# Sequence changes in a minibinder against a Roadblock/LAMTOR2 domain protein

Target, a Roadblock/LAMTOR2 domain-containing protein from a Gammaproteobacteria bacterium: MASRTEQINEVLQTLKSDMSDVVASVLVSVDGLVLASQLPPDISQENIGGVVATLLQLTQRAASELRQGAMEQVMIQSEEGFSFIVGASESTFLVVLSKKGSTLGLLMANAKNAARGIAEIM

Starting binder, 73 residues: PLDLSFVVYYDEENDNLIIIVVDKKSGMAMIKIVKGKEKEKEKIEEKVRKVLEESEDAEDFLEVFEKFKEAFK

A model of the two together, with the target as the first chain:
């Protein structure tokens, strides 16, 4: 029987194989610890975890200023693609990086489905 | 239906304006970073306001996101 870590890695692998636009995916704790990843060899998982934690803190600060509840999803547009961040468990987030030209509705749907699968494993 | 609000922060280290749009109903945030100086903040805020006004009948955040892509490309 596969370990929880192996099961989570299979979810990330399936996400990448099911959607060719996905470049990378990372499961990150709220404090920036990378719990699982599917990354190209030239990307450091330590750098990604810290950057994601900082972005989540910034979005929560903005939400507080705007008198909103907790943020559950973040979409980031860049010149080279999109980053979608969605809650996976109470204290973890799934980050999915995609190429430009991706179908955003499909990216969001697949990422949310993967996050739900991860939540059921954990 | 969407319940949108926004804030713009100036990042002086990089001369960036960081646009954060929040939808209270879905808990979704959008982040868009544009190059600019602090004096351009009010102009950017007005542009964001116009995009959000044009999006008041949007049924999901993806429609709003696409309008931001076109307005700030």
């Amino acid at each position: 029987m596969a370990s929880r870590t192996e099961q989570i890695n299979e979810v990330l692998q399936t996400l990448k194989s099911d959607m060719s636009d996905v470049v990378a995916s990372v499961l990150v704790s709220v404090d920036g610890l990378v719990l699982a990843s599917q990354l190209p060899p030239d990307i450091s998982q330590e750098n990604i975890g810290g950057v994601v934690a900082t972005l989540l803190q910034l979005t929560q600060r903005a939400a507080s200023e705007l008198r909103q509840g907790a943020m559950e999803q973040v979409m980031i547009q860049s010149e080279e693609g999109f980053s979608f961040i969605v809650g996976a468990s109470e204290s973890t987030f799934l980050v999915v990086l995609s190429k430009k030209g991706s179908t955003l509705g499909l990216l969001m749907a697949n990422a949310k489905n993967a996050a739900r699968g991860i939540a059921e494993i954990m | 239906p969407l319940d949108l609000s926004f804030v713009v922060y100036y990042d002086e280290e990089n001369d960036n304006l960081i646009i954060i749009v929040v939808d209270k109903k879905s808990g979704m945030a959008m982040i868009k970073i544009v190059k600019g100086k602090e004096k351009e903040k009010e102009k950017i805020e007005e542009k964001v306001r116009k995009v959000l006004e044009e999006s008041e009948d949007a049924e999901d955040f993806l429609e709003v996101f696409e309008k931001f892509k076109e307005a700030f490309k």

The target site included a strand running from Gln73 to Ser78, preceded by a loop carrying Gln68, Met71 and Glu72. Helical residues Leu58, Ala62 and Leu66 offered nonpolar surface, as did Phe82, Phe84, Leu104 and Met108.

None of these binders was made or assayed; all structures and binding effects are predictions. Each variant was built on the best design so far, the incumbent, and compared with it.

## S26H/I31Y

Predicted affinity was essentially unchanged by S26H/I31Y, and the starting design remained the incumbent. The changes placed larger, aromatic side chains in a binder loop and its third strand. Neither design could be positioned reliably on the target, leaving no contacts to compare.

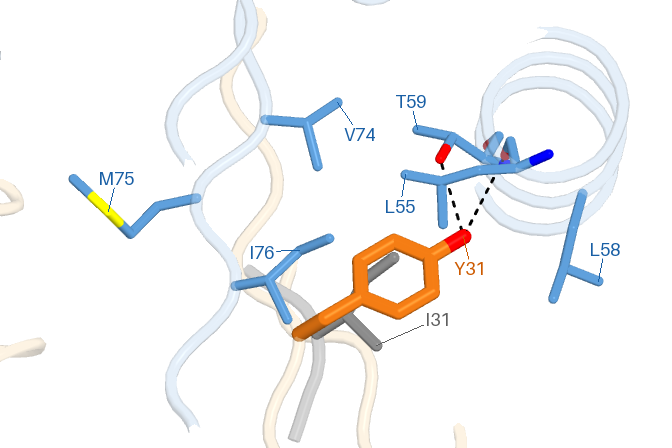
I31Y is shown with the old side chain in gray, the new one in orange and target residues, including Leu58, Val74 and Ile76, in blue. In every panel, a dashed line is a polar contact in that particular model; only those that persist from model to model count as bonds in the text.

## V7N/Y9N/M28F/F65Y

V7N/Y9N/M28F/F65Y was predicted to be damaging and was discarded. The binding mode remained uncertain. Asparagine generally favors strands less than valine or tyrosine, so the binder's first strand may have suffered, although the third-strand and second-helix changes could also have contributed.

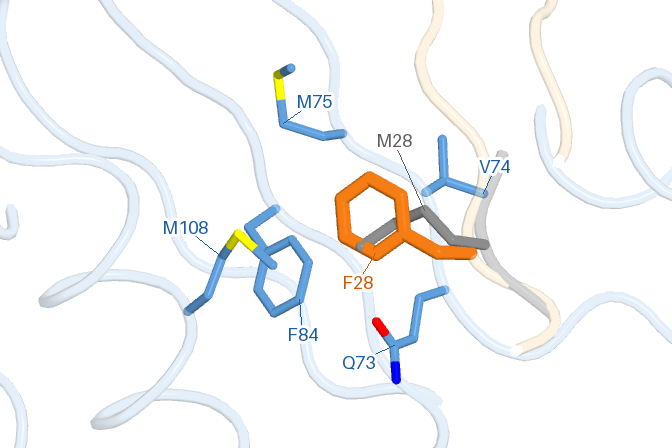
M28F is shown with target Gln73, Met75, Phe84 and Met108.

## D3R/I20Q

With D3R/I20Q, predicted affinity fell, and the incumbent stood. One change reversed a loop charge, and the other made a hydrophobic second-strand position polar. No dependable model of the complex was available to explain the loss.

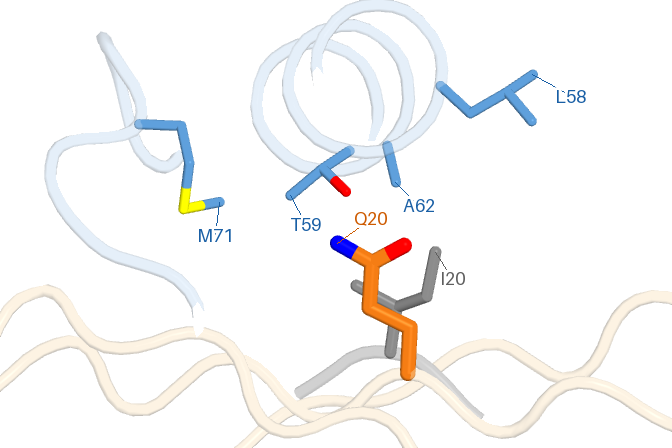
I20Q is shown with target Leu58, Thr59, Ala62 and Met71.

## G27K/M30I

Predicted affinity rose with G27K/M30I, which became the incumbent. The binder now had a defined placement, with its third strand paired against the target strand. Binder Lys27 formed backbone hydrogen bonds with target Glu72 and Gln73, plus a salt bridge to Glu72 that glycine could not have made. Binder Ile30 only grazed target Met75, but its branched side chain may have favored the strand conformation. The two contributions were not separated.

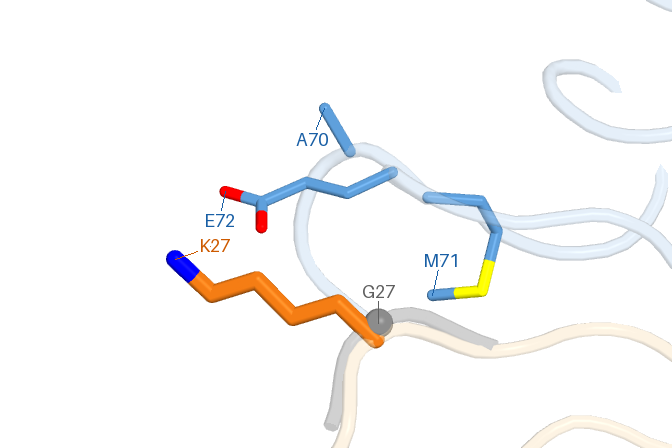
G27K is shown beside target Ala70, Met71 and Glu72.

## M28P/A29V/I30V/K32E

M28P/A29V/I30V/K32E was predicted to be severely damaging and was dropped. In the incumbent, Met28 lay against target Gln73, Phe84 and Met108, while binder Ala29 made backbone hydrogen bonds with target Gln73 and Met75. The variant had no reliable placement. Proline lacks an amide hydrogen and distorts strands, making it a plausible cause among these third-strand changes.

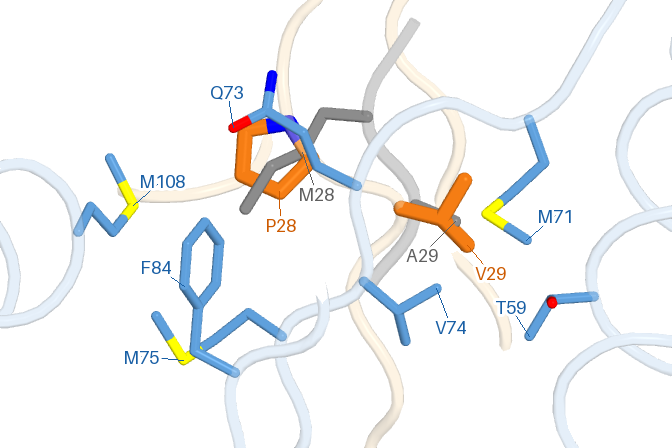
A29V and M28P are shown with target Met71, Gln73, Met75, Phe84 and Met108.

## D3S/S5A/F61M/K69R

Predicted affinity rose sharply with D3S/S5A/F61M/K69R, and all four changes were carried forward. In the binder's first strand, Ala5 kept serine's contact with target Leu66 and added Gln68, which binder Ser3 also brushed. In the second helix, Arg69 met target Gln77 and Phe82 as lysine had, while position 61 still made no persistent contact.

Elsewhere, binder Val7 gained target Leu66, the backbone of binder Lys24 hydrogen-bonded to target Gln68, and binder Met28 lost target Phe84. A closer fit around target Leu66 and Gln68 may have helped, but no single change could be credited.

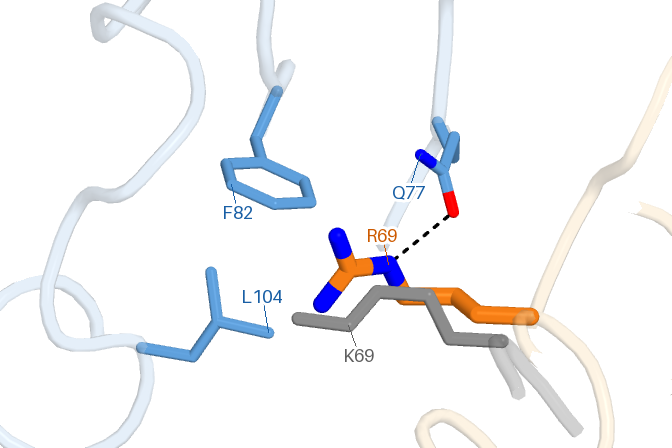
K69R is shown with target Gln77, Phe82 and Leu104.

## F6W/I20T/K24E

F6W/I20T/K24E lowered predicted affinity and was not kept. Binder Ile20 had touched target Leu58 and Ala62, whereas the smaller, more polar threonine reached only Ala62. Binder Trp6 remained marginal to target Leu66, and binder Glu24 hydrogen-bonded to target Gln68 without lysine's packing. Poorer nonpolar coverage of the target helix may have outweighed gains elsewhere, including backbone pairing between binder Ile33 and target Gln77.

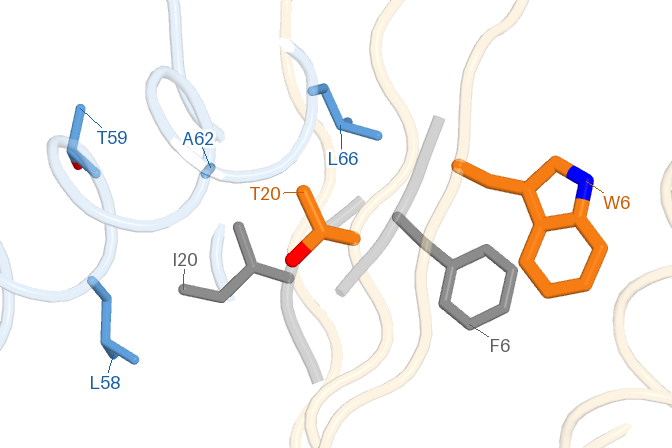
I20T and F6W are shown with target Leu58, Thr59, Ala62 and Leu66.

## D23L/I31T

Predicted affinity fell steeply with D23L/I31T, leaving the incumbent in place. Binder Ile31 had rested against target Val74 and Ile76 and paired with the backbone of Met75 and Gln77. Threonine kept only the Met75 pairing, suggesting that its hydroxyl suited this hydrophobic surface poorly. The second-strand change, D23L, also removed faint contacts with target Gln68 and Met71 and may have shared responsibility.

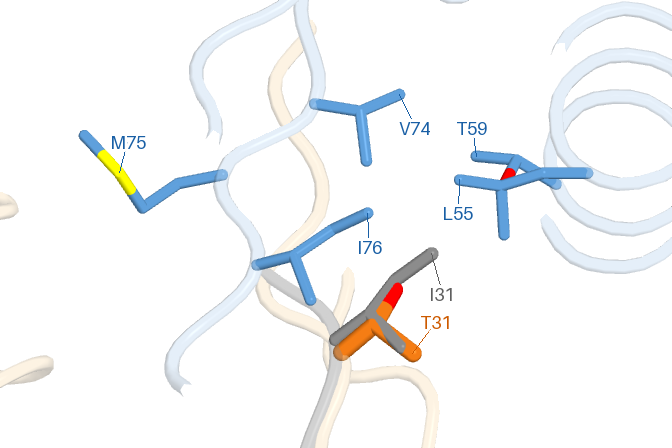
I31T is shown with target Val74, Met75 and Ile76.

## S3R/I30T

S3R/I30T was predicted to be strongly damaging and was rejected. Binder Arg3, like serine, only skimmed target Gln68. Binder Thr30 gained a hydrogen bond to the backbone of target Met75, but binder Phe65 lost target Gln77 and Phe82, and binder Ile18 lost target Leu58. The new bond may have come at the expense of packing across the interface.

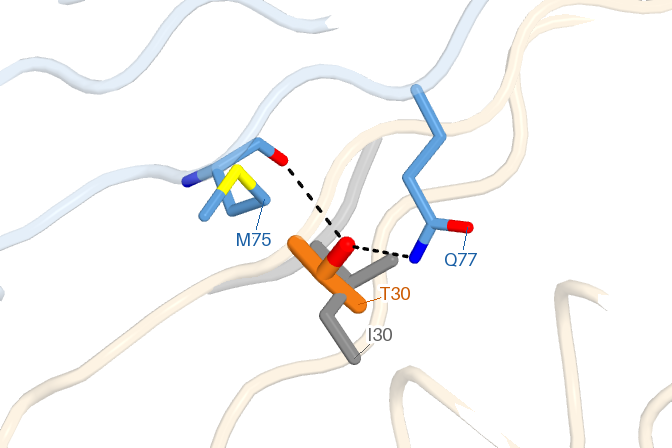
I30T is shown beside target Met75 and Gln77.

## K32F

K32F was predicted to be advantageous and entered the incumbent. Lysine at this third-strand position had scarcely reached target Gln77, whereas phenylalanine packed against it. The gain belonged to this change alone, plausibly because the ring offered a broad, rigid surface to the glutamine side chain.

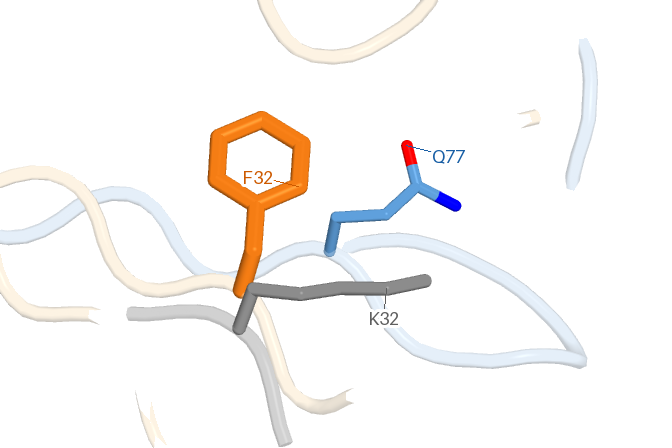
K32F is shown beside target Gln77.

## F65M/R69K

With F65M/R69K, predicted affinity fell, so the incumbent's second helix was retained. Binder Phe65 had contacted target Met75, Ile76, Gln77, Phe82 and Leu104, and methionine kept all but Ile76. Binder Lys69 touched target Gln77 but lacked arginine's hydrogen bond to it and its contact with target Phe82. The flat aromatic and guanidinium groups probably covered this patch better.

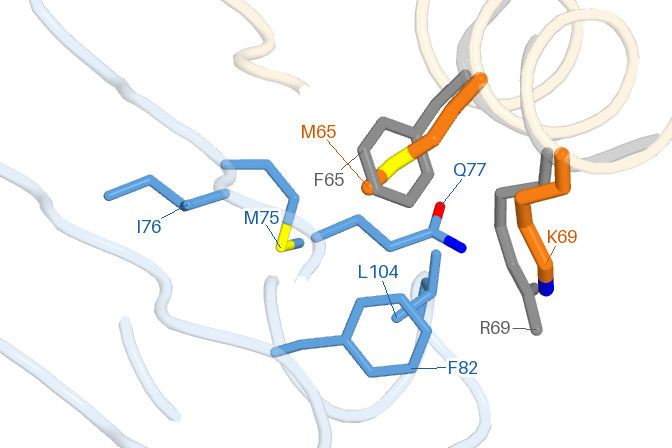
F65M and R69K are shown with target Met75, Ile76, Gln77, Phe82 and Leu104.

## A5Y/K27Q/F32R

A5Y/K27Q/F32R was predicted to be damaging and was set aside. Binder Gln27 preserved the backbone pairing and added contacts with target Ala70 and Met71, but, being neutral, lost the salt bridge to Glu72. Binder Tyr5 and Arg32 kept their predecessors' partners, while binder Lys24 lost its hydrogen bond to target Gln68. Either polar loss, or removal of the favorable Phe32 ring, could have contributed.

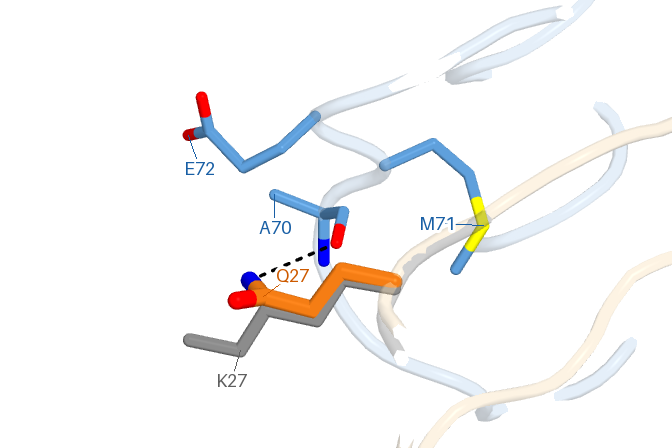
K27Q is shown with target Ala70, Met71 and Glu72.

## N16K/M28F/K35P

N16K/M28F/K35P raised predicted affinity and became the incumbent. Binder Met28 had contacted target Gln73 and Met108; phenylalanine added Val74, Met75 and Phe84, suggesting fuller coverage of this hydrophobic patch. Binder Lys16 and Pro35, in the second and third strands, newly brushed target Glu79. M28F offered the clearest explanation but was not isolated, and it had earlier appeared in a losing variant with different companions and a different parent.

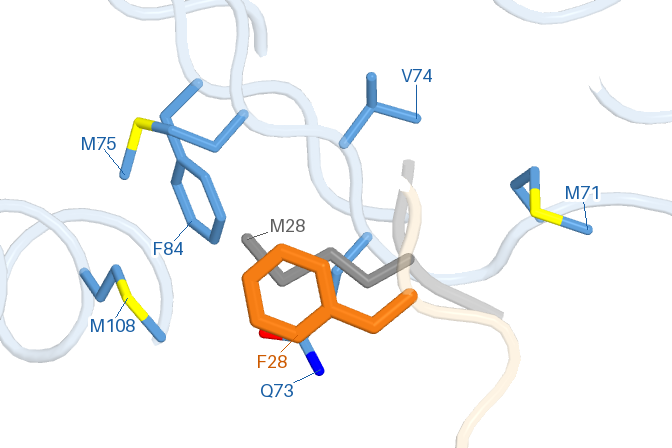
M28F is shown with target Gln73, Val74, Met75, Phe84 and Met108.

## F6L/S26L/F28L/F32W

Predicted affinity fell sharply with F6L/S26L/F28L/F32W, which was discarded. The binder could no longer be placed with confidence. Its Phe6 and Ser26 had been peripheral, so replacing the better-engaged Phe28 and Phe32 seemed the likelier cause, although no new contacts were available to confirm this.

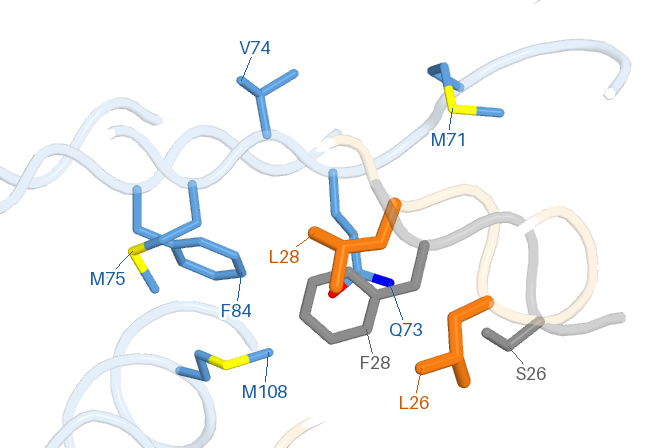
F28L and S26L are shown with target Met71, Gln73, Met75, Phe84 and Met108.

## S3D/I30M/F32L

S3D/I30M/F32L was predicted to be highly damaging, and the incumbent stood. Binder Leu32 retained only a glancing contact with target Gln77, consistent with the value of phenylalanine there. Binder Asp3 stayed off the interface, and Met30 remained marginal to target Met75. Among other shifts, binder Phe28 lost target Val74 and binder Ile31 lost target Leu58. These differences only partly explained so large a fall.

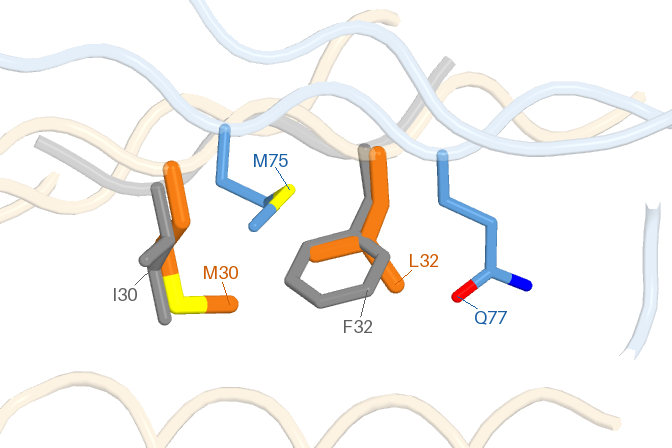
F32L and I30M are shown with target Met75 and Gln77.

## E56K

E56K was predicted to be tolerated but offered no clear gain and was not adopted. Neither residue at this binder loop position contacted the target persistently, which probably explained the indifference to charge reversal.

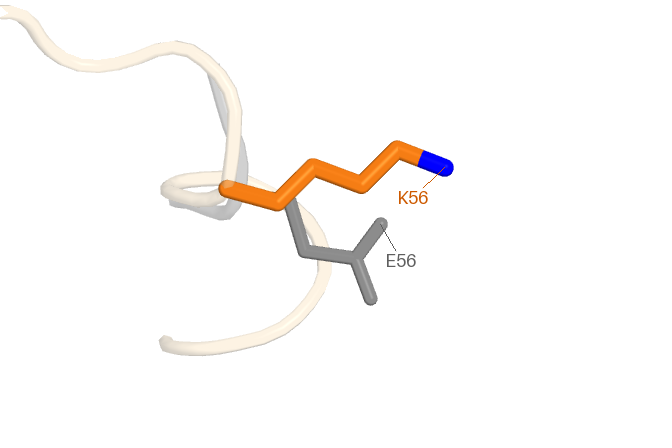
E56K is shown with no target residue near enough to be drawn.

## V7N/A29F

With V7N/A29F, predicted affinity fell, and the incumbent was kept. Binder Phe29 preserved alanine's strand pairing and contacts with target Met71 and Val74, and also reached Ala62, Ala63 and Gln68. However, binder Phe28 lost target Val74 and Phe84, and binder Val22 lost target Met71. Binder Asn7 exchanged packing against target Glu65 and Leu66 for a hydrogen bond to Glu65. The new ring may have displaced its neighbors, or asparagine may have compensated poorly for valine.

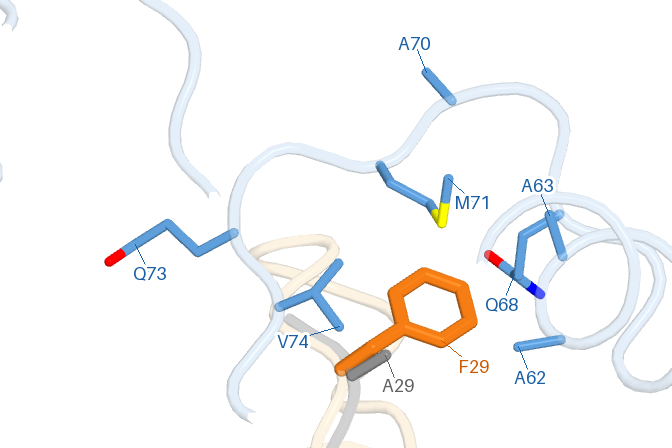
A29F is shown with target Ala62, Ala63, Gln68, Met71 and Val74.

## Final design and target preferences

The best design overall carried D3S/S5A/N16K/G27K/M28F/M30I/K32F/K35P/F61M/K69R. Its predicted affinity was far above that of the starting binder, and its interface was modelled with confidence.

Final sequence: PLSLAFVVYYDEENDKLIIIVVDKKSKFAIIFIVPGKEKEKEKIEEKVRKVLEESEDAEDMLEVFEKFREAFK

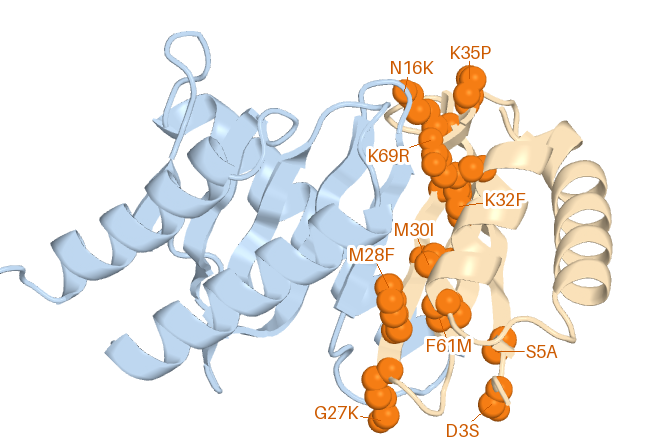
The final complex is shown with the target in pale blue, the binder in pale orange and side chains that differ from the start as orange spheres.

The predictions favored a binder strand, residues 27 to 33, paired with the backbone of target Glu72 to Gln77. Its preferred side chains were mostly hydrophobic: aromatic Phe28 against target Met75, Phe84 and Met108; small Ala29 near target Met71; aliphatic Ile31 and Ile33 around target Ile76; and Phe32 against target Gln77. The favored strand also carried a positive Lys27 beside target Glu72, although their salt bridge was not evident in the final model, and Ile30 despite its slight contact.

Around this strand, the models favored nonpolar binder Ala5, Val7, Ile20 and Val22 against target Ala62 and Leu66, and binder Leu62, Phe65 and Arg69 over the surface formed by target Phe82, Leu104 and Met108. They disfavored variants with proline within the paired segment, polar residues at binder positions 7, 20, 30 or 31, added bulk at 29, or replacement of Phe28, Phe32 or Phe65. Only the benefit of Phe32 was isolated; the other preferences were inferred from combined changes and modelled contacts.